# Side-chain swaps in a minibinder for YgiN

Our target was the quinol monooxygenase YgiN from Victivallis, or possibly one domain of it. The site was an exposed strand, together with the loop leading into it and the helices alongside.

Target sequence: MFNIIGVLSINPNSGDKLAQLLSPLIAASRKDPGCIGYDCKRDELNADTYLFIETWKDDASLDAHMQTAHFKTFVEQVDAILEAPLELHKIMLD

Starting minibinder, 64 residues: SVPMHTLKSPGQTFIFIGKPPSPKSIAEMRADERRRLAIAKRQGKDTTEYERFLRKLDEIEREQ

The two are predicted to dock like this:
């Protein structure tokens, strides 16, 4: 079991578009096998920065999630509003 | 298809999706990994993955 922290930096004035893309991603990802938690929150101090907060059972579950249509659709559609790369950081809980 | 870069060394995994990391981010990661490499060398540990991480950063930087 481990956490993923994702850092999502978007272009100015893209928050409404991002919200449209996030809703179906989060709903589908919470149903992916091995997903224990999946959320995305806006940084209070930087309106164009969002943080994914995820918990996965194992690496195989995360790998499978990254191969799903809902993940691939999200990364393809969000690319147009990214200011910087989407960064995923793996954090161990022990 | 959206570009993806994975950077992995002992105790550290970064995945970058879409745009490449910024020159500032690359410089910060390189400095930190050089420090981690130096510690591993002093401890007599295998340095292969640290060196691979640094080469991957050089590759990403050249692509920009």
């Amino acid at each position: 079991m481990f956490n993923i922290i994702g850092v999502l930096s978007i272009n100015p004035n893209s928050g409404d578009k991002l919200a449209q893309l996030l809703s179906p991603l989060i709903a589908a990802s919470r149903k992916d096998p091995g997903c224990i938690g999946y959320d995305c929150k806006r940084d209070e101090l930087n309106a164009d920065t969002y943080l994914f907060i995820e918990t996965w059972k194992d690496d195989a579950s995360l790998d499978a999630h990254m191969q799903t249509a809902h993940f691939k659709t999200f990364v393809e559609q969000v690319d147009a509003i990214l200011e910087a790369p989407l960064e995923l950081h793996k954090i161990m809980l022990d | 298809s959206v570009p993806m870069h994975t950077l992995k060394s002992p105790g550290q995994t970064f995945i970058f999706i879409g745009k490449p990391p910024s020159p500032k981010s690359i410089a910060e990661m390189r400095a930190d990994e050089r420090r981690r490499l130096a510690i591993a060398k002093r401890q007599g540990k295998d340095t292969t993955e640290y060196e691979r991480f640094l080469r991957k950063l050089d590759e990403i930087e050249r692509e920009q």

At the start, the binder's second strand lay along the target's, with I15 and I17 making backbone hydrogen bonds to target L88 and L86. We will compare each design with the best one before it, the current lead. All structures and changes in binding here were computed, and none was measured.

## F16L

We begin on the binder's second strand, where F16 rested against target P85 and E87. The binder bearing F16L outperformed the start in predicted binding and became the current lead. Leucine kept only the E87 contact. Binder P21 took over from K19 against P85, and the K19 backbone gained a hydrogen bond to target D79. The smaller side chain may have let that loop settle.

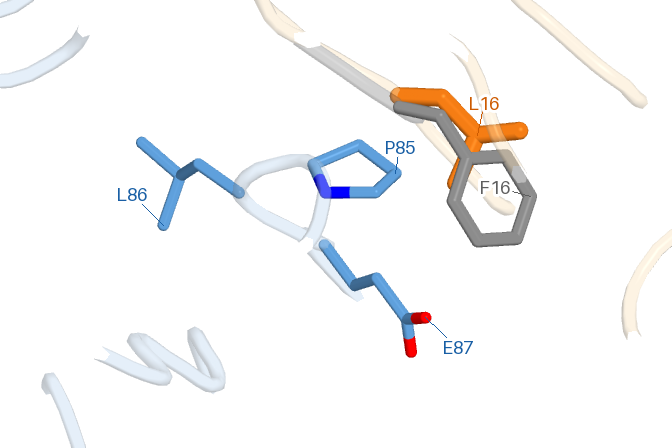
F16L, with the old side chain in gray, the new in orange, and target P85, L86 and E87 in blue. Here and below, any dashes link polar atoms that lie close in one sampled model; the discussion ignores those that don't recur across predictions.

## K19I

In the following loop, binder K19 touched target L82, E83 and A84, besides bonding to D79. K19I, placed in the current lead, seemed highly unfavorable to predicted binding. No reliable pose emerged. Perhaps a short, branched hydrocarbon could not replace lysine's reach and polar tip.

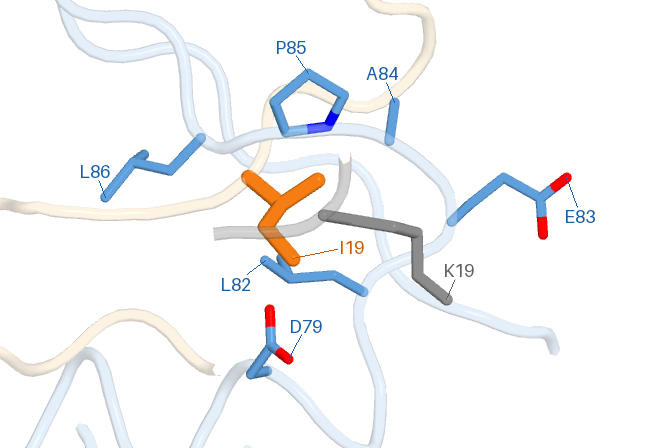
K19I laid onto the earlier pose, beside target D79 and L82 through L86.

## V2G

Near the binder's amino terminus, loop residue V2 leaned on V75 and E76 of a target helix. V2G was evaluated, and the computed call was strongly unfavorable. Glycine made no lasting contact, and binder K19 lost its bond to D79. Valine probably supplied a small hydrophobic anchor.

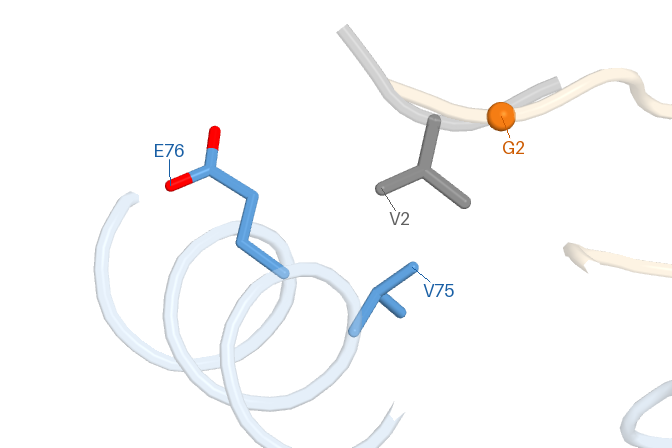
V2G beside target V75 and E76.

## P21I

Binder loop residue P21 sat against target P85. The binder bearing P21I was predicted to fall far below the current lead. It could not be placed with confidence, and I would infer that proline's rigid ring helped shape the loop.

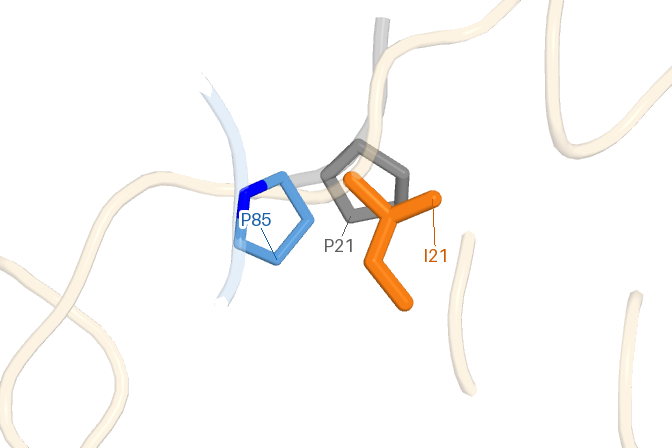
P21I laid onto the earlier pose, near target P85.

## P20W

Next door, binder P20 only grazed target P85. P20W appeared very unfavorable to modelled binding. The pose was uncertain, so contacts could not explain the result, though a bulky ring in place of proline may have disturbed the loop.

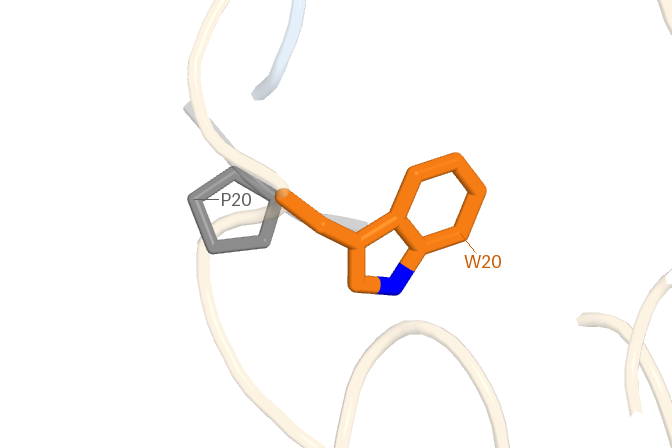
P20W, with no target residue near enough to be drawn.

## T13V

Back on the strand, binder T13 shared a backbone hydrogen bond with target K90. For T13V, the predicted effect was strongly unfavorable. No dependable pose was found. Valine resembles threonine in shape but has a methyl in place of the hydroxyl, which suggests that polarity mattered here.

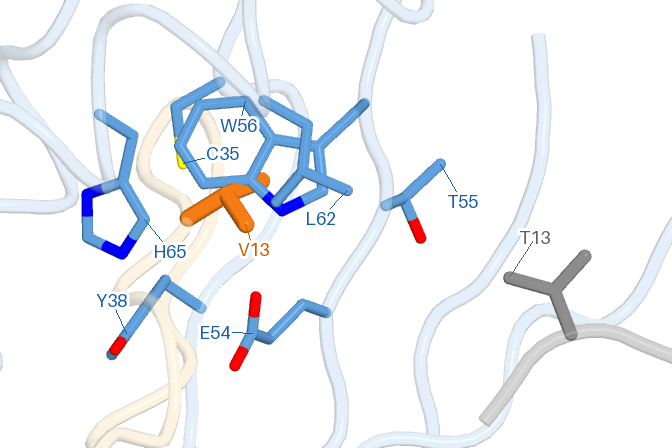
T13V laid onto the earlier pose, with target residues including Y38, W56 and H65.

## V2I

This swap lengthened binder V2 where it met target V75 and E76. The binder bearing V2I underperformed the current lead in the prediction. Isoleucine kept both contacts and binder T13 came against target K90, but K19 lost its bond to D79. The extra bulk may have nudged the binder. The lead still carried only F16L.

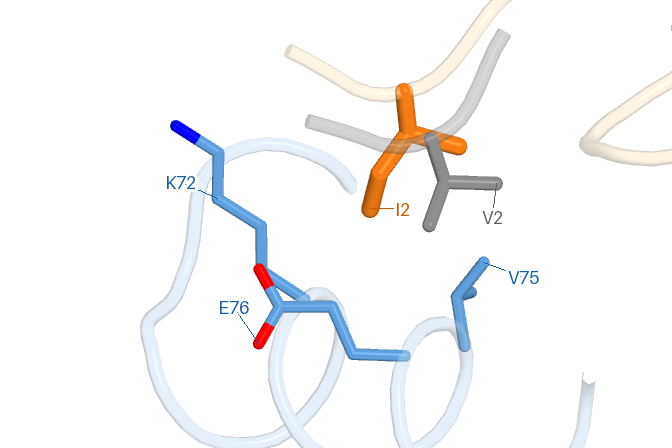
V2I beside target K72, V75 and E76.

## S25R

Now to the binder's first helix, where S25 had no consistent contact with the target. S25R seemed favorable to predicted binding, and it joined the current lead. Arginine formed a salt bridge with target E87, while binder T13 settled against K90. Its long, positive side chain plausibly reached a negative charge that serine could not.

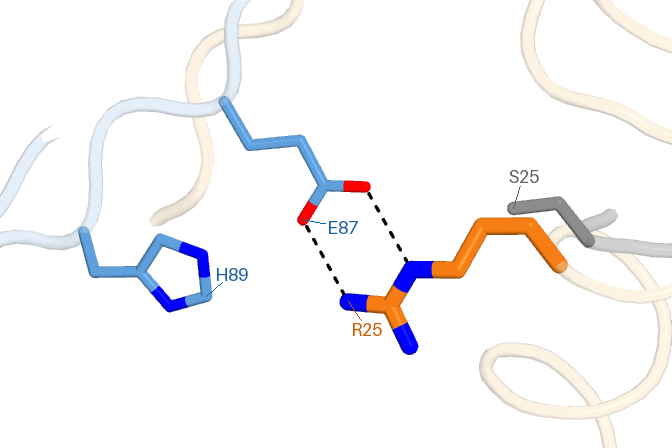
S25R beside target E87 and H89.

## V2I again

Binder V2 still touched target V75 and E76 in the new lead. V2I was evaluated there, and the computed call was neutral, so valine stayed. Isoleucine held the same contacts, this time with nothing lost elsewhere. Perhaps the salt bridge steadied the binder enough to accommodate it.

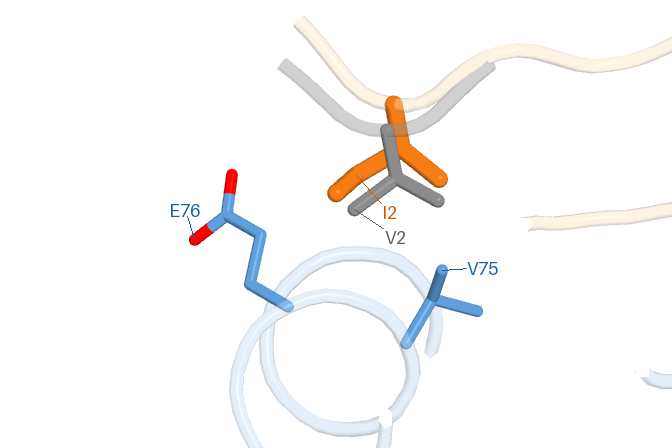
V2I beside target V75 and E76.

## I15M

In mid-strand, binder I15 lay against target M66 and L88 and paired with the L88 backbone. The binder bearing I15M was predicted to perform like the current lead, which kept isoleucine. Methionine preserved all those interactions, suggesting that this greasy patch accepted either shape.

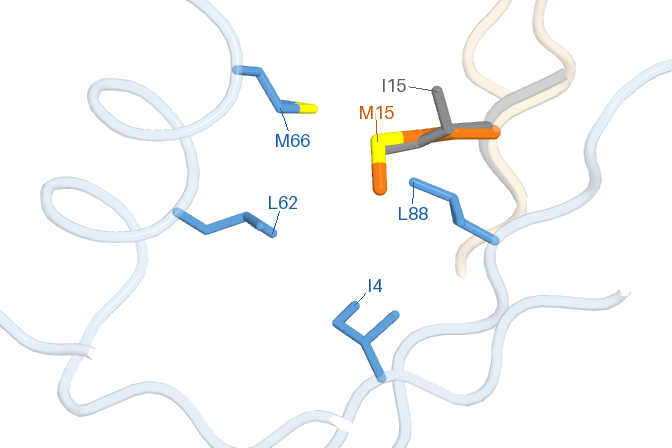
I15M among target I4, L62, M66 and L88.

## G18N

Just past the strand, binder G18 brushed target D79. G18N, placed in the current lead, appeared severely unfavorable to modelled binding. The binder took a different pose, with asparagine only skimming target K90. The original arrangement may have needed glycine's small size or its backbone freedom.

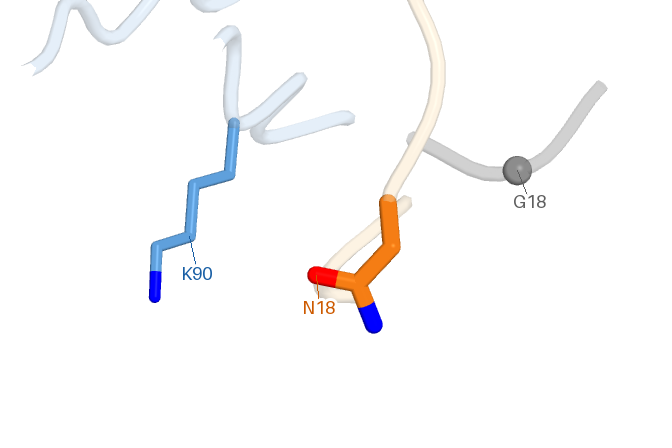
G18N near target K90, with the old binder laid onto the new pose.

## F14I

Binder strand residue F14 rested on target H89. The predicted call on F14I was favorable, and this design became the current lead. Isoleucine touched the same histidine, so the contacts did not explain the gain. One possibility is that side chains branched close to the backbone suit strands.

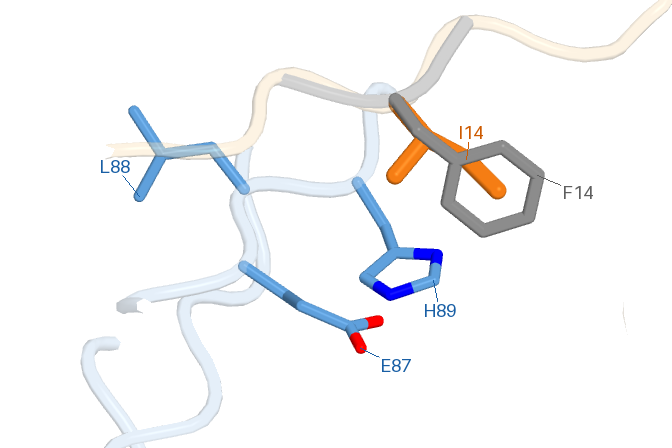
F14I beside target E87, L88 and H89.

## I14V

The next swap shortened that new isoleucine, which lay against target H89. The binder bearing I14V roughly matched the current lead in predicted binding, and I14 stayed. Valine still reached H89, consistent with branching mattering more than length.

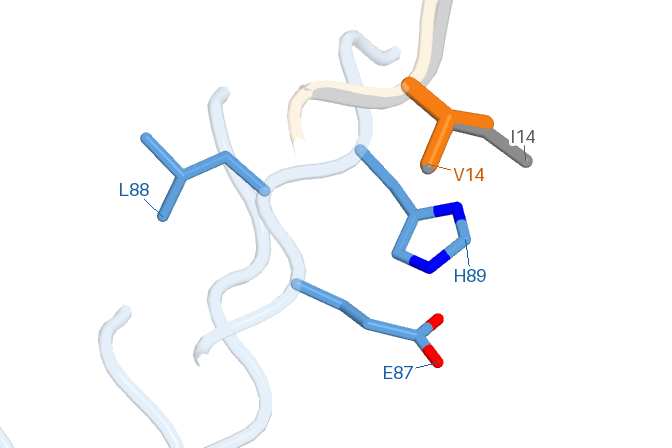
I14V beside target E87, L88 and H89.

## L16F

Binder L16 touched target E87, and L16F restored the starting residue. In the current lead, it seemed highly unfavorable to computed binding. Phenylalanine kept the E87 contact and binder I14 gained one, but K19 lost its bond to D79 and P21 left P85. This mirrored the first design, supporting the idea that the ring displaced the loop.

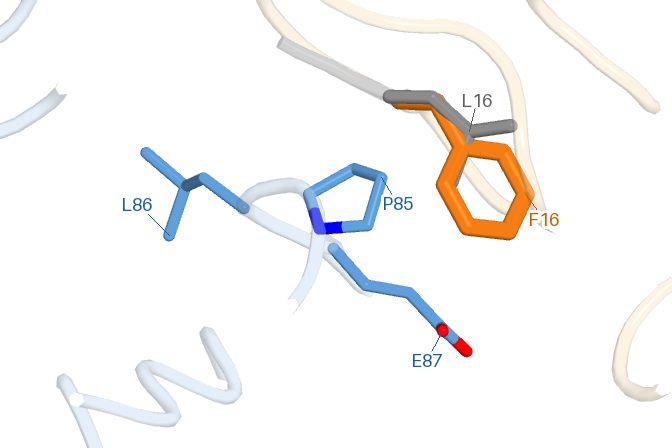
L16F beside target P85, L86 and E87.

## R25Y

On the binder's helix, R25 held the salt bridge to target E87. R25Y was evaluated, and the prediction was unfavorable. Tyrosine touched E87 and hydrogen-bonded to it, but a neutral hydroxyl was apparently a poorer partner than a positive charge.

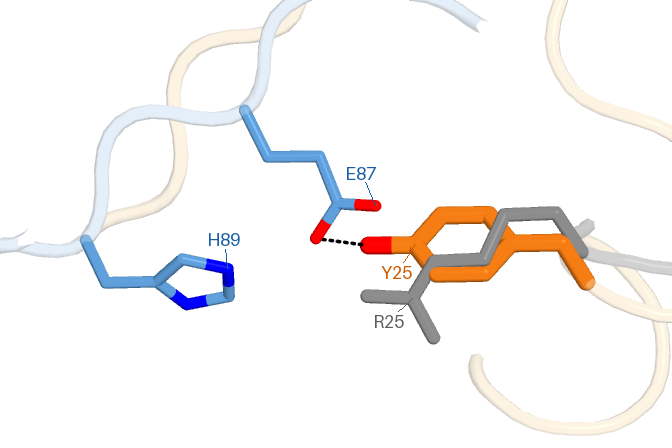
R25Y beside target E87 and H89.

## K19Y

By now, binder K19 lay along target L82, A84 and P85, with hydrogen bonds to D79 and the L82 backbone. The binder bearing K19Y greatly underperformed the current lead in predicted binding. Tyrosine touched L82, E83 and A84 and bonded to their backbones, but the links to D79 and P85 disappeared. The stiff ring may have fitted this loop less well than flexible lysine, despite its new bonds.

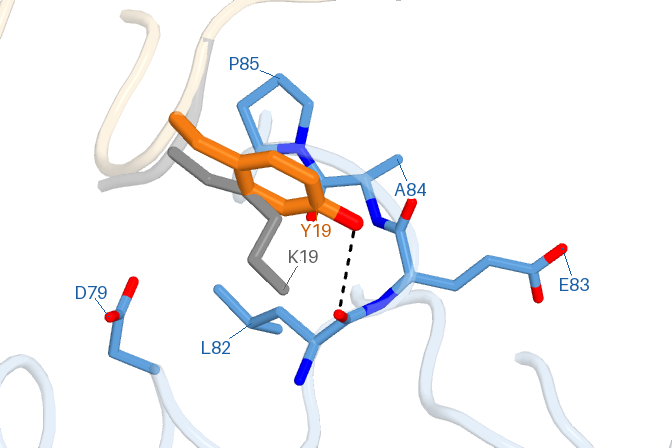
K19Y beside target D79 and L82 through P85.

## I15M again

Binder I15, now next to I14, still met target M66 and L88. Here I15M seemed inconsequential for predicted binding and was not kept. Methionine retained both contacts and the backbone bond to L88, again suggesting a tolerant hydrophobic patch.

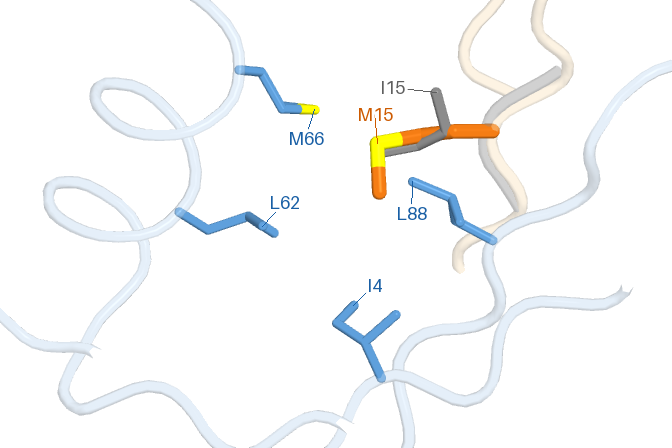
I15M among target I4, L62, M66 and L88.

## The overall lead and what the target wanted

The best design carried F14I, F16L and S25R. Its predicted binding was far better than the start's, and its interface was modelled with confidence.

Final sequence: SVPMHTLKSPGQTIILIGKPPSPKRIAEMRADERRRLAIAKRQGKDTTEYERFLRKLDEIEREQ

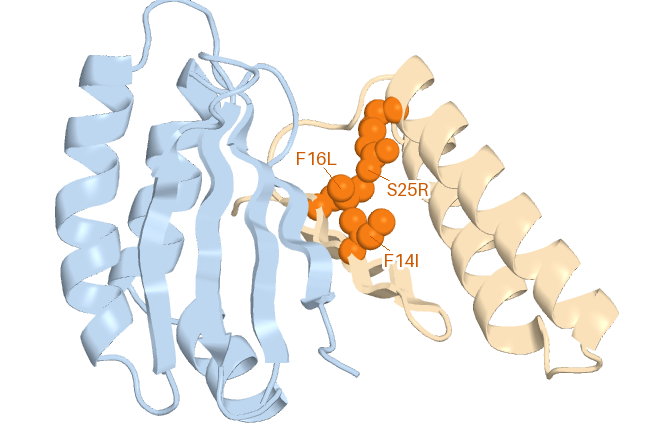
The final complex, with the target pale blue, the binder pale orange, and the side chains from F14I, F16L and S25R as orange spheres.

So what should we take away? The predictions favored a binder strand paired through positions 13, 15 and 17 with target K90, L88 and L86. Along it, they preferred threonine at 13, isoleucine or valine at 14, isoleucine or methionine at 15, and leucine at 16. Binder I17, never swapped, sat against the hydrophobic target residues F71, V75, L86 and L88.

Around that strand, they favored a compact hydrophobic residue at binder position 2, lysine at 19 along the target's loop, and arginine at 25 opposite E87. They argued against phenylalanine at 14 or 16, removing the side chain at 2, giving up the hydroxyl at 13 or the charge at 19 or 25, and putting larger residues in place of the binder's G18, P20 and P21.